A nanobody against a viral tail protein

The target is a tail protein from a viral metagenome, and the sequence used may be one domain of it. The site combines helix residues Gln18, Leu21 and Lys22, strand residues including Thr27, Met55, Glu76, Phe78 and Gly82, and loop residues including Tyr24, Leu80, Asp81 and Ile107. Every structure and outcome here is computed, and none rests on measurement.

Target sequence: MATALNTSTYDLLNSQIQAILKTYAQTALITIYSDADGNNVVTDSHGPIKDRQAMSVSYTKSYLGADGTPTSPYLEIFFLDGSTFTEIFKTVDNEHEFWYTLSTGTIKTLSF

Starting nanobody: EVQLVESGGGLVQAGGSLRLSCVASGITISDSGLAWYRQPPGNERDWVATIFRGLTALADSVKGRFTVSRDNAKNTLYLQMNSLEPEDTATYYCWDQFGRIWGQGTLVTVSS

Structure prediction before any mutation:
Amino acid sequence: MATALNTSTYDLLNSQIQAILKTYAQTALITIYSDADGNNVVTDSHGPIKDRQAMSVSYTKSYLGADGTPTSPYLEIFFLDGSTFTEIFKTVDNEHEFWYTLSTGTIKTLSF
Amino acid sequence: EVQLVESGGGLVQAGGSLRLSCVASGITISDSGLAWYRQPPGNERDWVATIFRGLTALADSVKGRFTVSRDNAKNTLYLQMNSLEPEDTATYYCWDQFGRIWGQGTLVTVSS
Repeated sequence: MATALNTSTYDLLNSQIQAILKTYAQTALITIYSDADGNNVVTDSHGPIKDRQAMSVSYTKSYLGADGTPTSPYLEIFFLDGSTFTEIFKTVDNEHEFWYTLSTGTIKTLSF
Repeated sequence: EVQLVESGGGLVQAGGSLRLSCVASGITISDSGLAWYRQPPGNERDWVATIFRGLTALADSVKGRFTVSRDNAKNTLYLQMNSLEPEDTATYYCWDQFGRIWGQGTLVTVSS
């Protein structure tokens, strides 16, 4: 049901988001869960992350910091409401604490 | 270097209109998620609007009154503000969500 959100799934997720956004009046809706069965929707300072409109996903791999210490790799999901969801990894080995579902929403074309 | 420079703020009567501009340099705005935030006097910055590709999102408090748009040829983000109210008084900032760069802000004062 829900898909693990990790270094092996983020690129496909981003590709799926971009494919949805290419279609007229469609938007990508993401829900983030703290469990694989999809029973616990994650909340942040903007409320539950449920059917939130997504723009993209990026992954930042580990790099050496100014003091020579490796940084933790992380992924980010950018949302249209200005919020960002971040998952930080200790390793790249499929370690994950979050899962997602992706669906397609429809928005009206705005006249101005 | 990446810079965002806002302009177009000023004093306006309630019910009036104003258009803010944010000129970007060092990035191509069509590749980024761009947003407007505002900071009322003595308060935190609040999200106002986001534009990404063909999608826009607006905070509930400004829907129907504000419109976000961009001109890719001029590398410029716009915020059209109509039916202004005194509670719209704030410093307005543009934000490059992917690059995490703020503009300097432009003050909008709406008098009753």

Numbering runs sequentially along each chain. Every replacement is made in the nanobody, and each trial is compared with the parent, the best design up to that point.

Trial 1 makes Q97Y in CDR3, where Gln97 lies against the target's Met55, Phe78 and Gly82 and hydrogen bonds to its Ser83 backbone. The call for Q97Y is that predicted binding goes down, and the parent stays. The variant cannot be placed reliably on the target. Tyrosine's long, hydroxyl-tipped ring may fit poorly where the flexible amide lay.

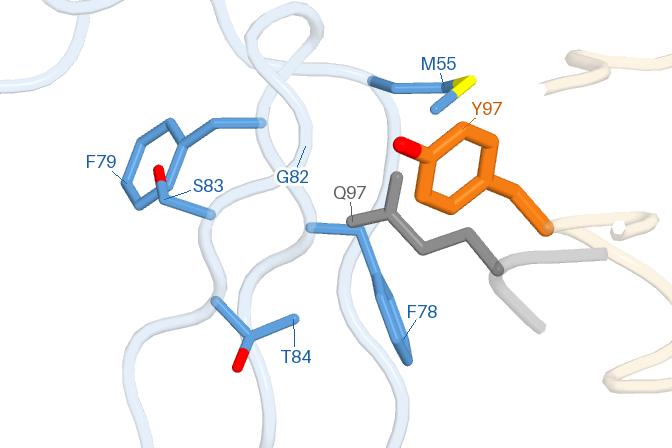
Q97Y near target Met55, Phe78 and Gly82, with the old side chain gray, the new one orange and target residues blue. Each close-up shows one of several predicted models, with close polar atoms joined by dashes; the description keeps to bonds found in a majority of the models.

Trial 2 makes F52L/R53H/T56V in CDR2. Phe52 rests on the target's Leu21 and Met55, Arg53 hydrogen bonds to its Gln18, and Thr56 grazes its Leu110. All told, the variant is predicted to bind far more weakly and is dropped. No dependable pose emerges. Losing both a flat ring and a long donor may loosen the hold on the target helix.

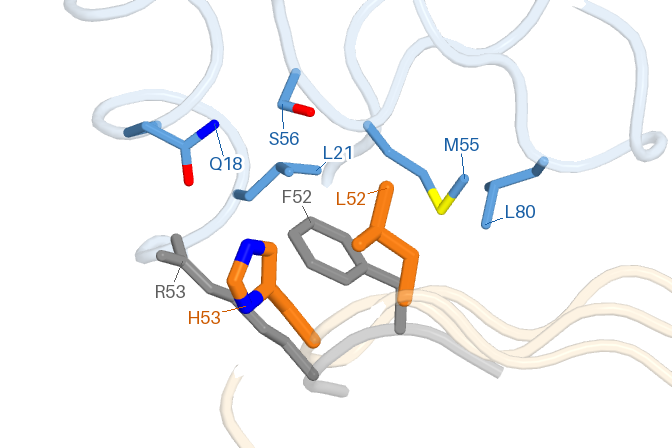
F52L and R53H laid onto the parent's pose, near target Gln18, Leu21 and Met55.

Trial 3 makes G33T in CDR1, where Gly33 just brushes the target's Met55. The prediction marks G33T as probably a much worse binder, and Gly33 stays. Its position on the target is uncertain. Glycine may leave space that a branched side chain would crowd, or allow a backbone shape that threonine resists.

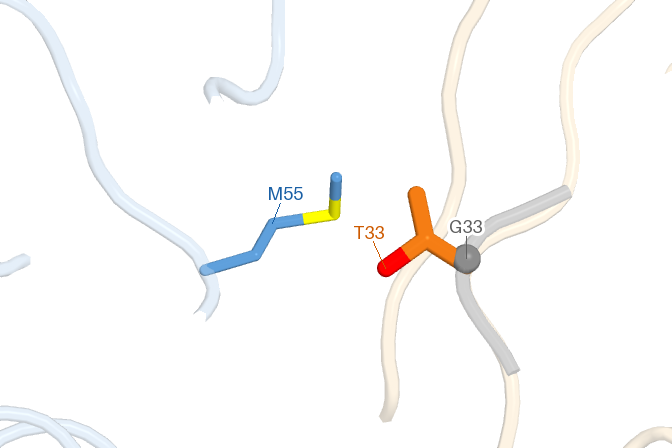
G33T laid onto the parent's pose, beside target Met55.

Trial 4 makes F52Y/R53G/G99S. Phe52 covers the target's Leu21 and Met55, Arg53 bonds to its Gln18, and Gly99 in CDR3 has no lasting contact. The call is that predicted binding falls steeply, so the parent stands. No convincing complex forms in the model. Removing the arginine side chain could be costly, but this trial cannot separate the replacements.

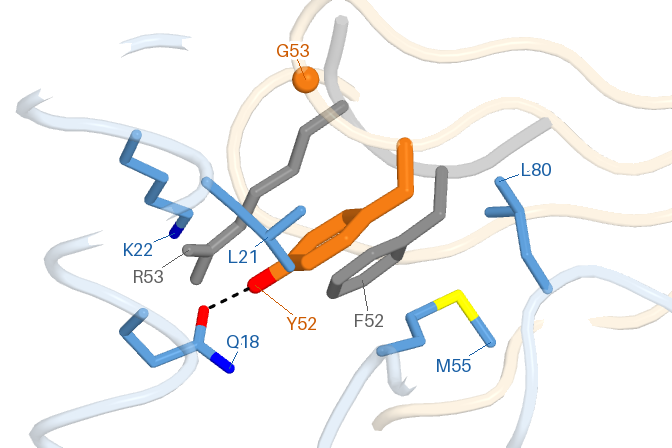
F52Y and R53G near target Gln18, Leu21 and Met55.

Trial 5 makes F52Y alone, changing the ring that lies on the target's Leu21 and Met55. All told, the variant is predicted to bind more strongly, and it becomes the parent. Tyr52 keeps that packing and adds a hydrogen bond to the target's Gln18. Tyrosine seems suited to this boundary, where a nonpolar patch meets an amide. The loss in trial 4 therefore probably involves R53G, G99S or both.

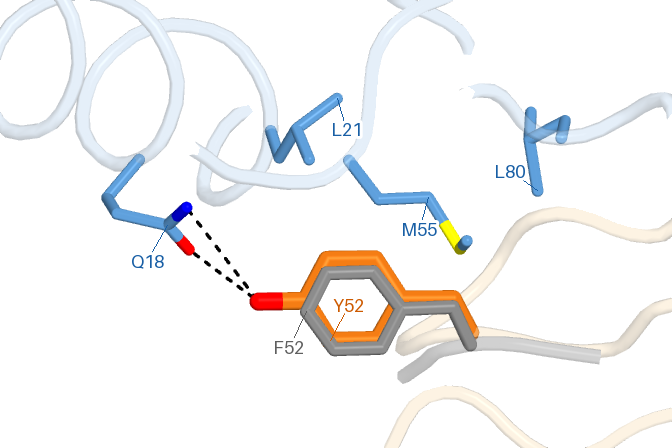
F52Y among target Gln18, Leu21, Met55 and Leu80.

Trial 6 makes G33Y/L55F/F98E. Gly33 skims the target's Met55, the binder's Leu55 in CDR2 meets target Thr27, Leu80 and Ile107, and Phe98 in CDR3 meets target Met55, Ser56 and Phe78. This is probably a much worse binder by prediction, and it is discarded. The model finds no settled arrangement. Bulk at 33 and a negative charge against the target's Phe78 are both plausible causes.

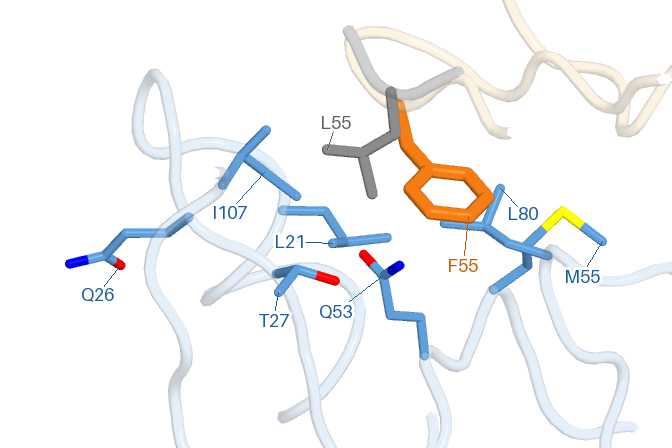
L55F laid onto the parent's pose, near target Thr27, Leu80 and Ile107.

Trial 7 makes G54D/A57S/R100K. In CDR2, Gly54 has no persistent contact and Ala57 touches the target's Leu80, while Arg100 in CDR3 forms a salt bridge with its Glu76. The call is that predicted binding goes up, and all three replacements carry forward. Asp54 now lies against the target's Tyr24 and hydrogen bonds to its Ala25 backbone. Ser57 retains the Leu80 contact and Lys100 the salt bridge. The added reach at 54 may explain the gain, though no replacement is isolated.

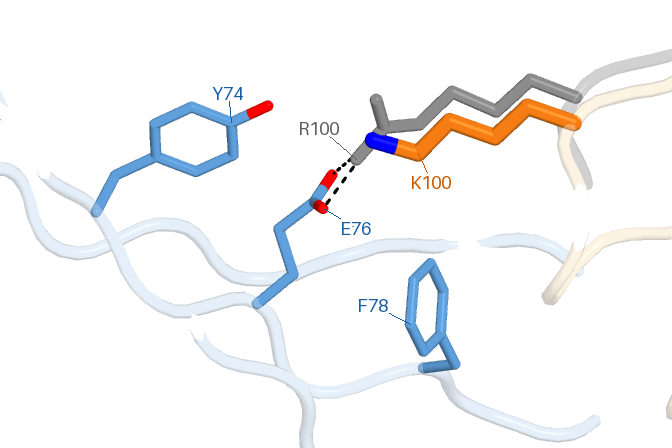
R100K near target Tyr74, Glu76 and Phe78.

Trial 8 makes G33L/S57H/F98V. Gly33 lightly meets the target's Met55, Ser57 sits against its Leu80, and Phe98 spans its Met55, Ser56 and Phe78. All told, the variant is expected to bind far more weakly and is set aside. It has no trustworthy pose. Two small residues grow while a broad ring shrinks, which may spoil the match between the surfaces.

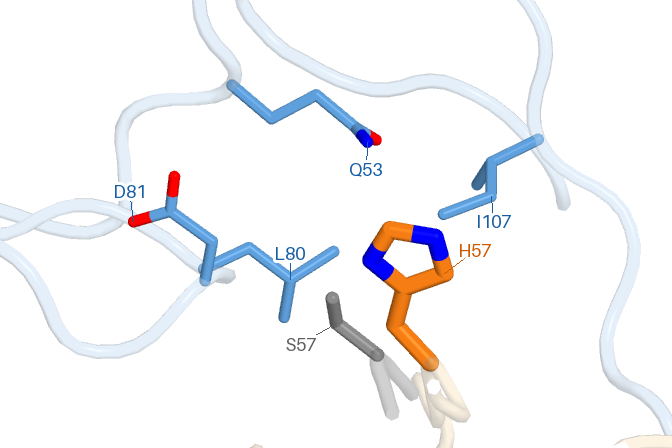
S57H near target Leu80, Asp81 and Ile107.

Trial 9 makes G33A/Y52F/D54G. Gly33 grazes the target's Met55, Tyr52 bonds to its Gln18 and covers its Leu21 and Met55, and Asp54 engages its Tyr24 and Ala25. The prediction points to a much worse binder, and the parent is kept. Phe52 keeps its packing without the hydrogen bond, and Gly54 loses hold of the target. Ala33 now presses on target Met55, while the binder's Thr50 and Phe98 lose contact with it. Even a methyl group at 33 may displace its neighbors, although the two reversions could share the blame.

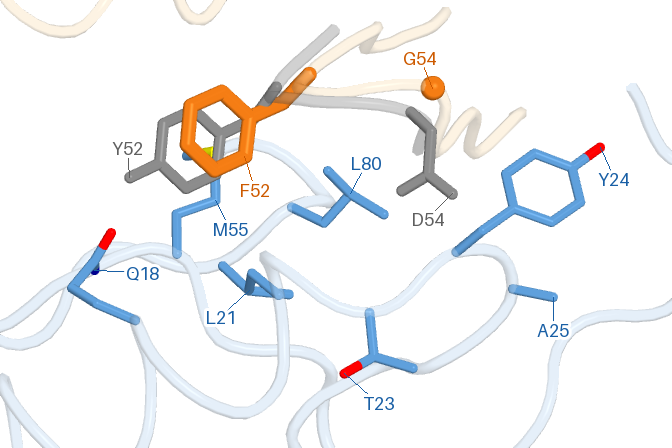
Y52F and D54G near target Gln18, Leu21, Tyr24 and Ala25.

Trial 10 makes R53W/S57E/K100T. Arg53 bonds to the target's Gln18 and lies along its Leu21, Ser57 touches its Leu80, and Lys100 pairs with its Glu76. The call is a large drop in predicted binding, leaving the parent unchanged. The docking is unresolved. Threonine cannot form the salt bridge, and glutamate at 57 may be unwelcome near the target's Leu80 and Asp81.

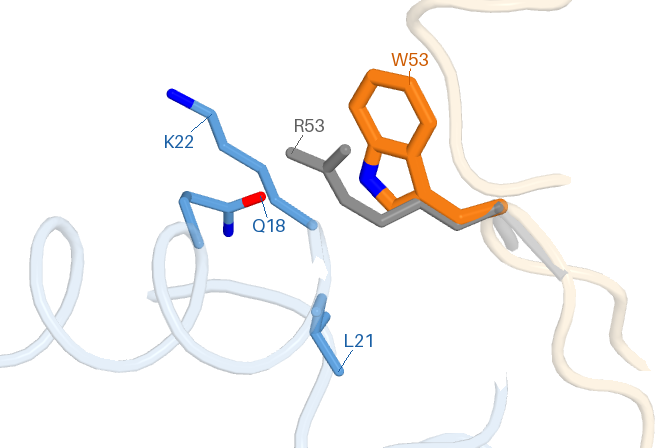
R53W laid onto the parent's pose, near target Gln18, Leu21 and Lys22.

Trial 11 makes R53I/L55K/S57P. Arg53 engages the target's Gln18 and Leu21, Leu55 its Thr27, Leu80 and Ile107, and Ser57 its Leu80. All told, the variant is predicted to bind far more weakly and is not retained. No reliable placement is found. Isoleucine removes a donor, lysine brings charge to a largely nonpolar patch, and proline restricts the backbone, and any of these could unsettle CDR2.

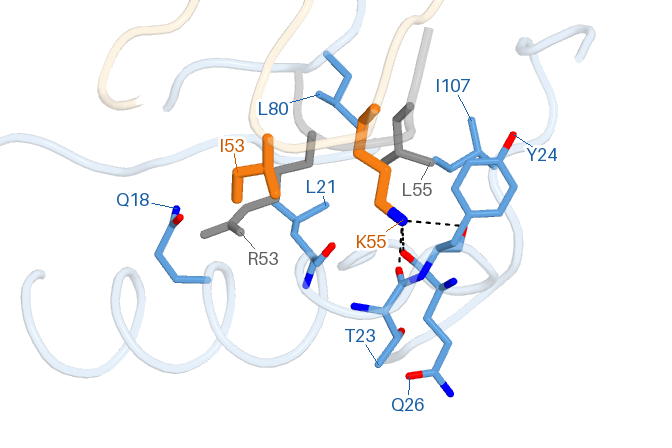
L55K and R53I near target Gln18, Leu21, Leu80 and Ile107.

Trial 12 makes Y52G/S57L/K100R. Tyr52 contacts the target's Gln18, Leu21 and Met55, Ser57 its Leu80, and Lys100 its Glu76. The computed verdict is probably a much worse binder, so the parent remains. The modelled complex is too uncertain to read. Arginine at 100 formed the salt bridge in earlier parents, so losing the ring at 52 or enlarging 57 is the likelier cause.

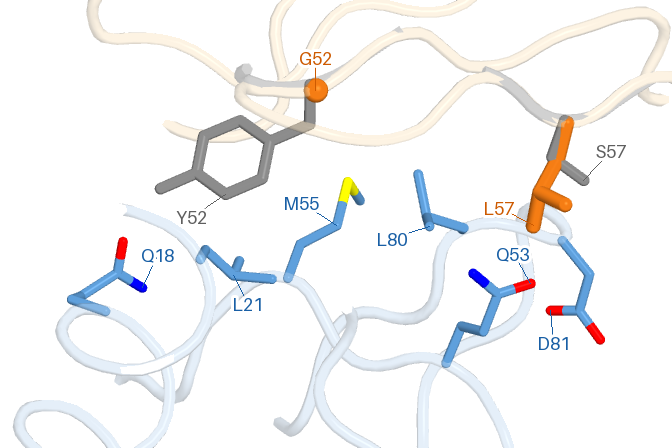
Y52G and S57L laid onto the parent's pose, near target Leu21, Met55 and Leu80.

Trial 13 makes S30E/Q97F/F98L. Ser30 in CDR1 has no regular contact, Gln97 in this parent touches only the target's Phe78, and Phe98 meets its Met55, Ser56 and Phe78. The call is that predicted binding rises, and the variant becomes the parent. Phe97 lies against the target's Met55, Phe78 and Gly82, Leu98 keeps only Phe78, and Glu30 makes no stable contact. Asp54 loses its contacts with target Tyr24 and Ala25. Moving the ring from 98 to 97 may cover the nonpolar surface better. The contrast with Q97Y could reflect the absent hydroxyl, the smaller neighbor or the different parent.

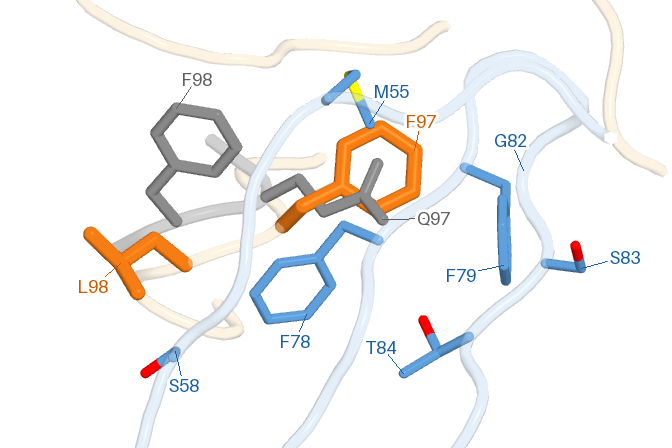
Q97F and F98L near target Met55, Phe78 and Gly82.

Trial 14 makes R53K/L55F/L98M. Arg53 contacts the target's Gln18 and Leu21, Leu55 its Thr27, Leu80 and Ile107, and Leu98 its Phe78. All told, the variant is predicted to bind more weakly and is passed over. Lys53 keeps Leu21 but loses the Gln18 bond, and Phe55 trades Ile107 for the target's Leu21 and Gln26. Met98 stays on Phe78, and Lys100 gains a hydrogen bond to target Tyr74. The new contacts apparently do not repay those lost.

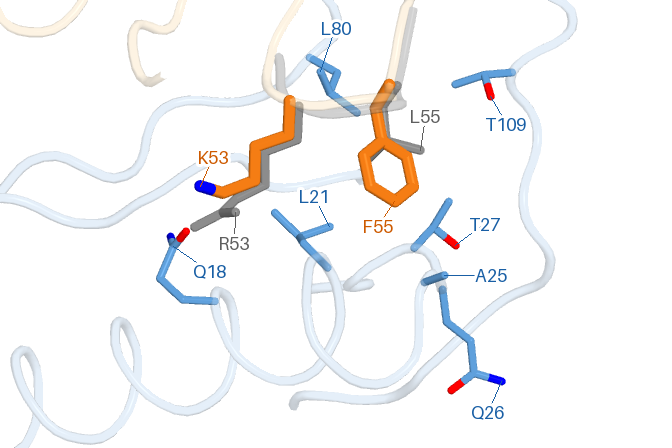
L55F and R53K near target Gln18, Leu21, Gln26, Thr27 and Leu80.

Trial 15 makes I51Q in CDR2, where Ile51 has no consistent contact with the target. The prediction labels I51Q as probably a much worse binder, and Ile51 stays. The variant lacks a well-defined pose, and interface contacts do not explain why. Isoleucine here commonly faces a nanobody's core, so a polar replacement may undermine support for the loop.

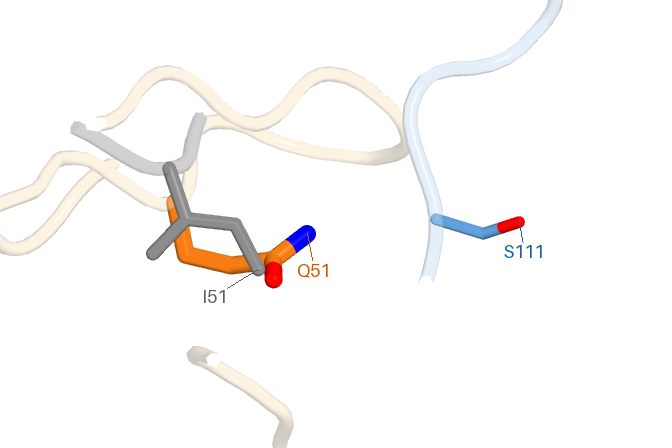
I51Q with target Ser111.

Trial 16 makes Y52E/L55I/F97W. Tyr52 engages the target's Gln18, Leu21 and Met55, Leu55 its Thr27, Leu80 and Ile107, and Phe97 its Met55, Phi78 and Gly82. The call is that predicted binding falls sharply, and the parent holds. The model cannot seat the variant with confidence. Glutamate is a poor substitute for a ring on nonpolar residues, and tryptophan may be too large at 97.

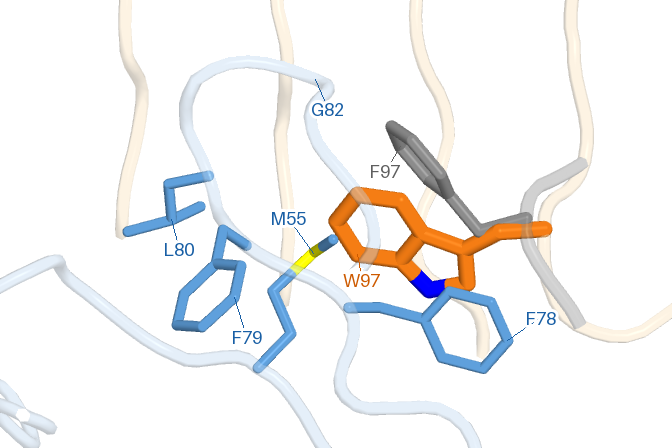
F97W laid onto the parent's pose, near target Met55, Phe78 and Gly82.

Trial 17 makes Y52F/S57A/L98F. Tyr52 bonds to the target's Gln18 above its Leu21 and Met55, Ser57 touches its Leu80, and Leu98 its Phe78. All told, the variant is expected to bind more weakly and is not carried forward. Phe52 keeps its packing but loses the bond, Ala57 still meets Leu80, and Phe98 adds target Ser56 to Phe78. The missing hydroxyl at 52 is a likely contributor, in agreement with trial 5.

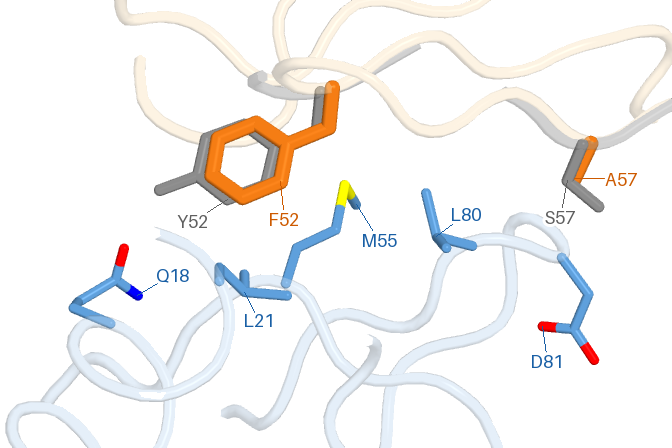
Y52F and S57A near target Gln18, Leu21, Met55 and Leu80.

Trial 18 makes T50Q/I51L/R53S in CDR2. Thr50 lies against the target's Met55 and Leu80 and hydrogen bonds to the Leu80 backbone, Ile51 has no sustained contact, and Arg53 engages target Gln18 and Leu21. By prediction this is probably a much worse binder, and the parent is retained. No credible pose results. Glutamine may be too long for the threonine's place, and serine too short to replace arginine.

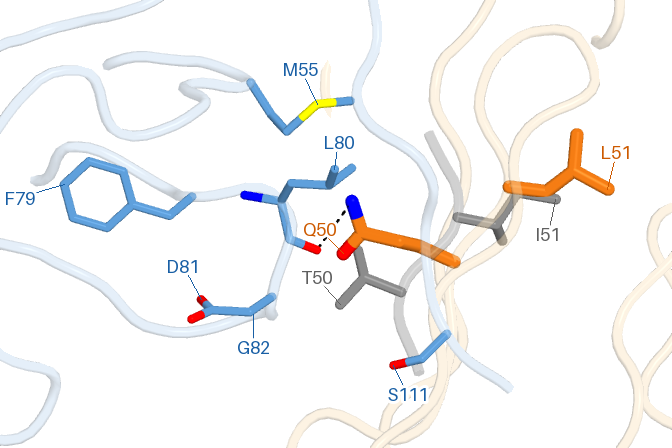
T50Q and I51L near target Met55, Leu80 and Asp81.

The best design is that of trial 13, carrying S30E/F52Y/G54D/A57S/Q97F/F98L/R100K. It is predicted to bind far better than the start, with moderate confidence in the modelled interface.

Final nanobody: EVQLVESGGGLVQAGGSLRLSCVASGITIEDSGLAWYRQPPGNERDWVATIYRDLTSLADSVKGRFTVSRDNAKNTLYLQMNSLEPEDTATYYCWDFLGKIWGQGTLVTVSS

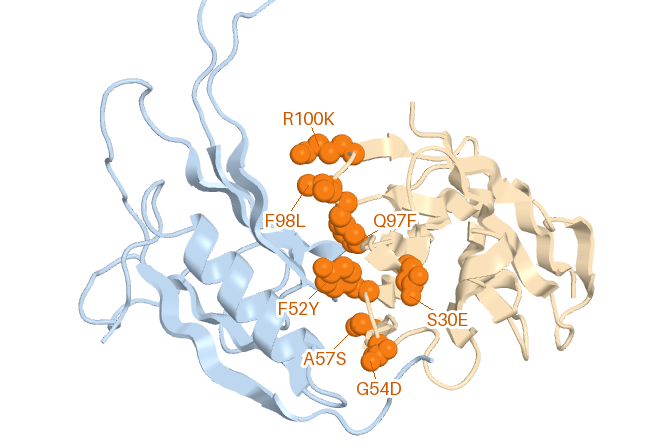
The whole final complex, with the target pale blue, the binder pale orange and side chains that differ from the start as orange spheres.

The predictions favor a binder that covers the target's nonpolar Leu21, Met55, Phe78 and Leu80 and makes polar contacts around them. The clearest preference is tyrosine at binder position 52, with its ring on Leu21 and Met55 and a hydrogen bond to Gln18. Support for the other interface choices comes from combined replacements or from contacts alone. These are arginine at 53 for Gln18 and Leu21, compact threonine at 50 for Met55 and the Leu80 backbone, leucine at 55 for Thr27, Leu80 and Ile107, and a small serine or alanine at 57 beside Leu80. Asp54 ends with a backbone hydrogen bond to target Ser111, but its partners vary between models.

In CDR3, the predictions favor phenylalanine at 97 with leucine at 98 over the target's Phe78, and a positive side chain at 100 facing its Glu76. The framework residues Tyr37 and Trp47, never varied, meet the target around Asp81 and Gly82. The computed results argue against adding a side chain at 33 or making Ile51 polar. Less directly, they discourage bulk at 57, rings larger than phenylalanine at 97, loss of the ring at 52, and charges placed against the target's nonpolar surface.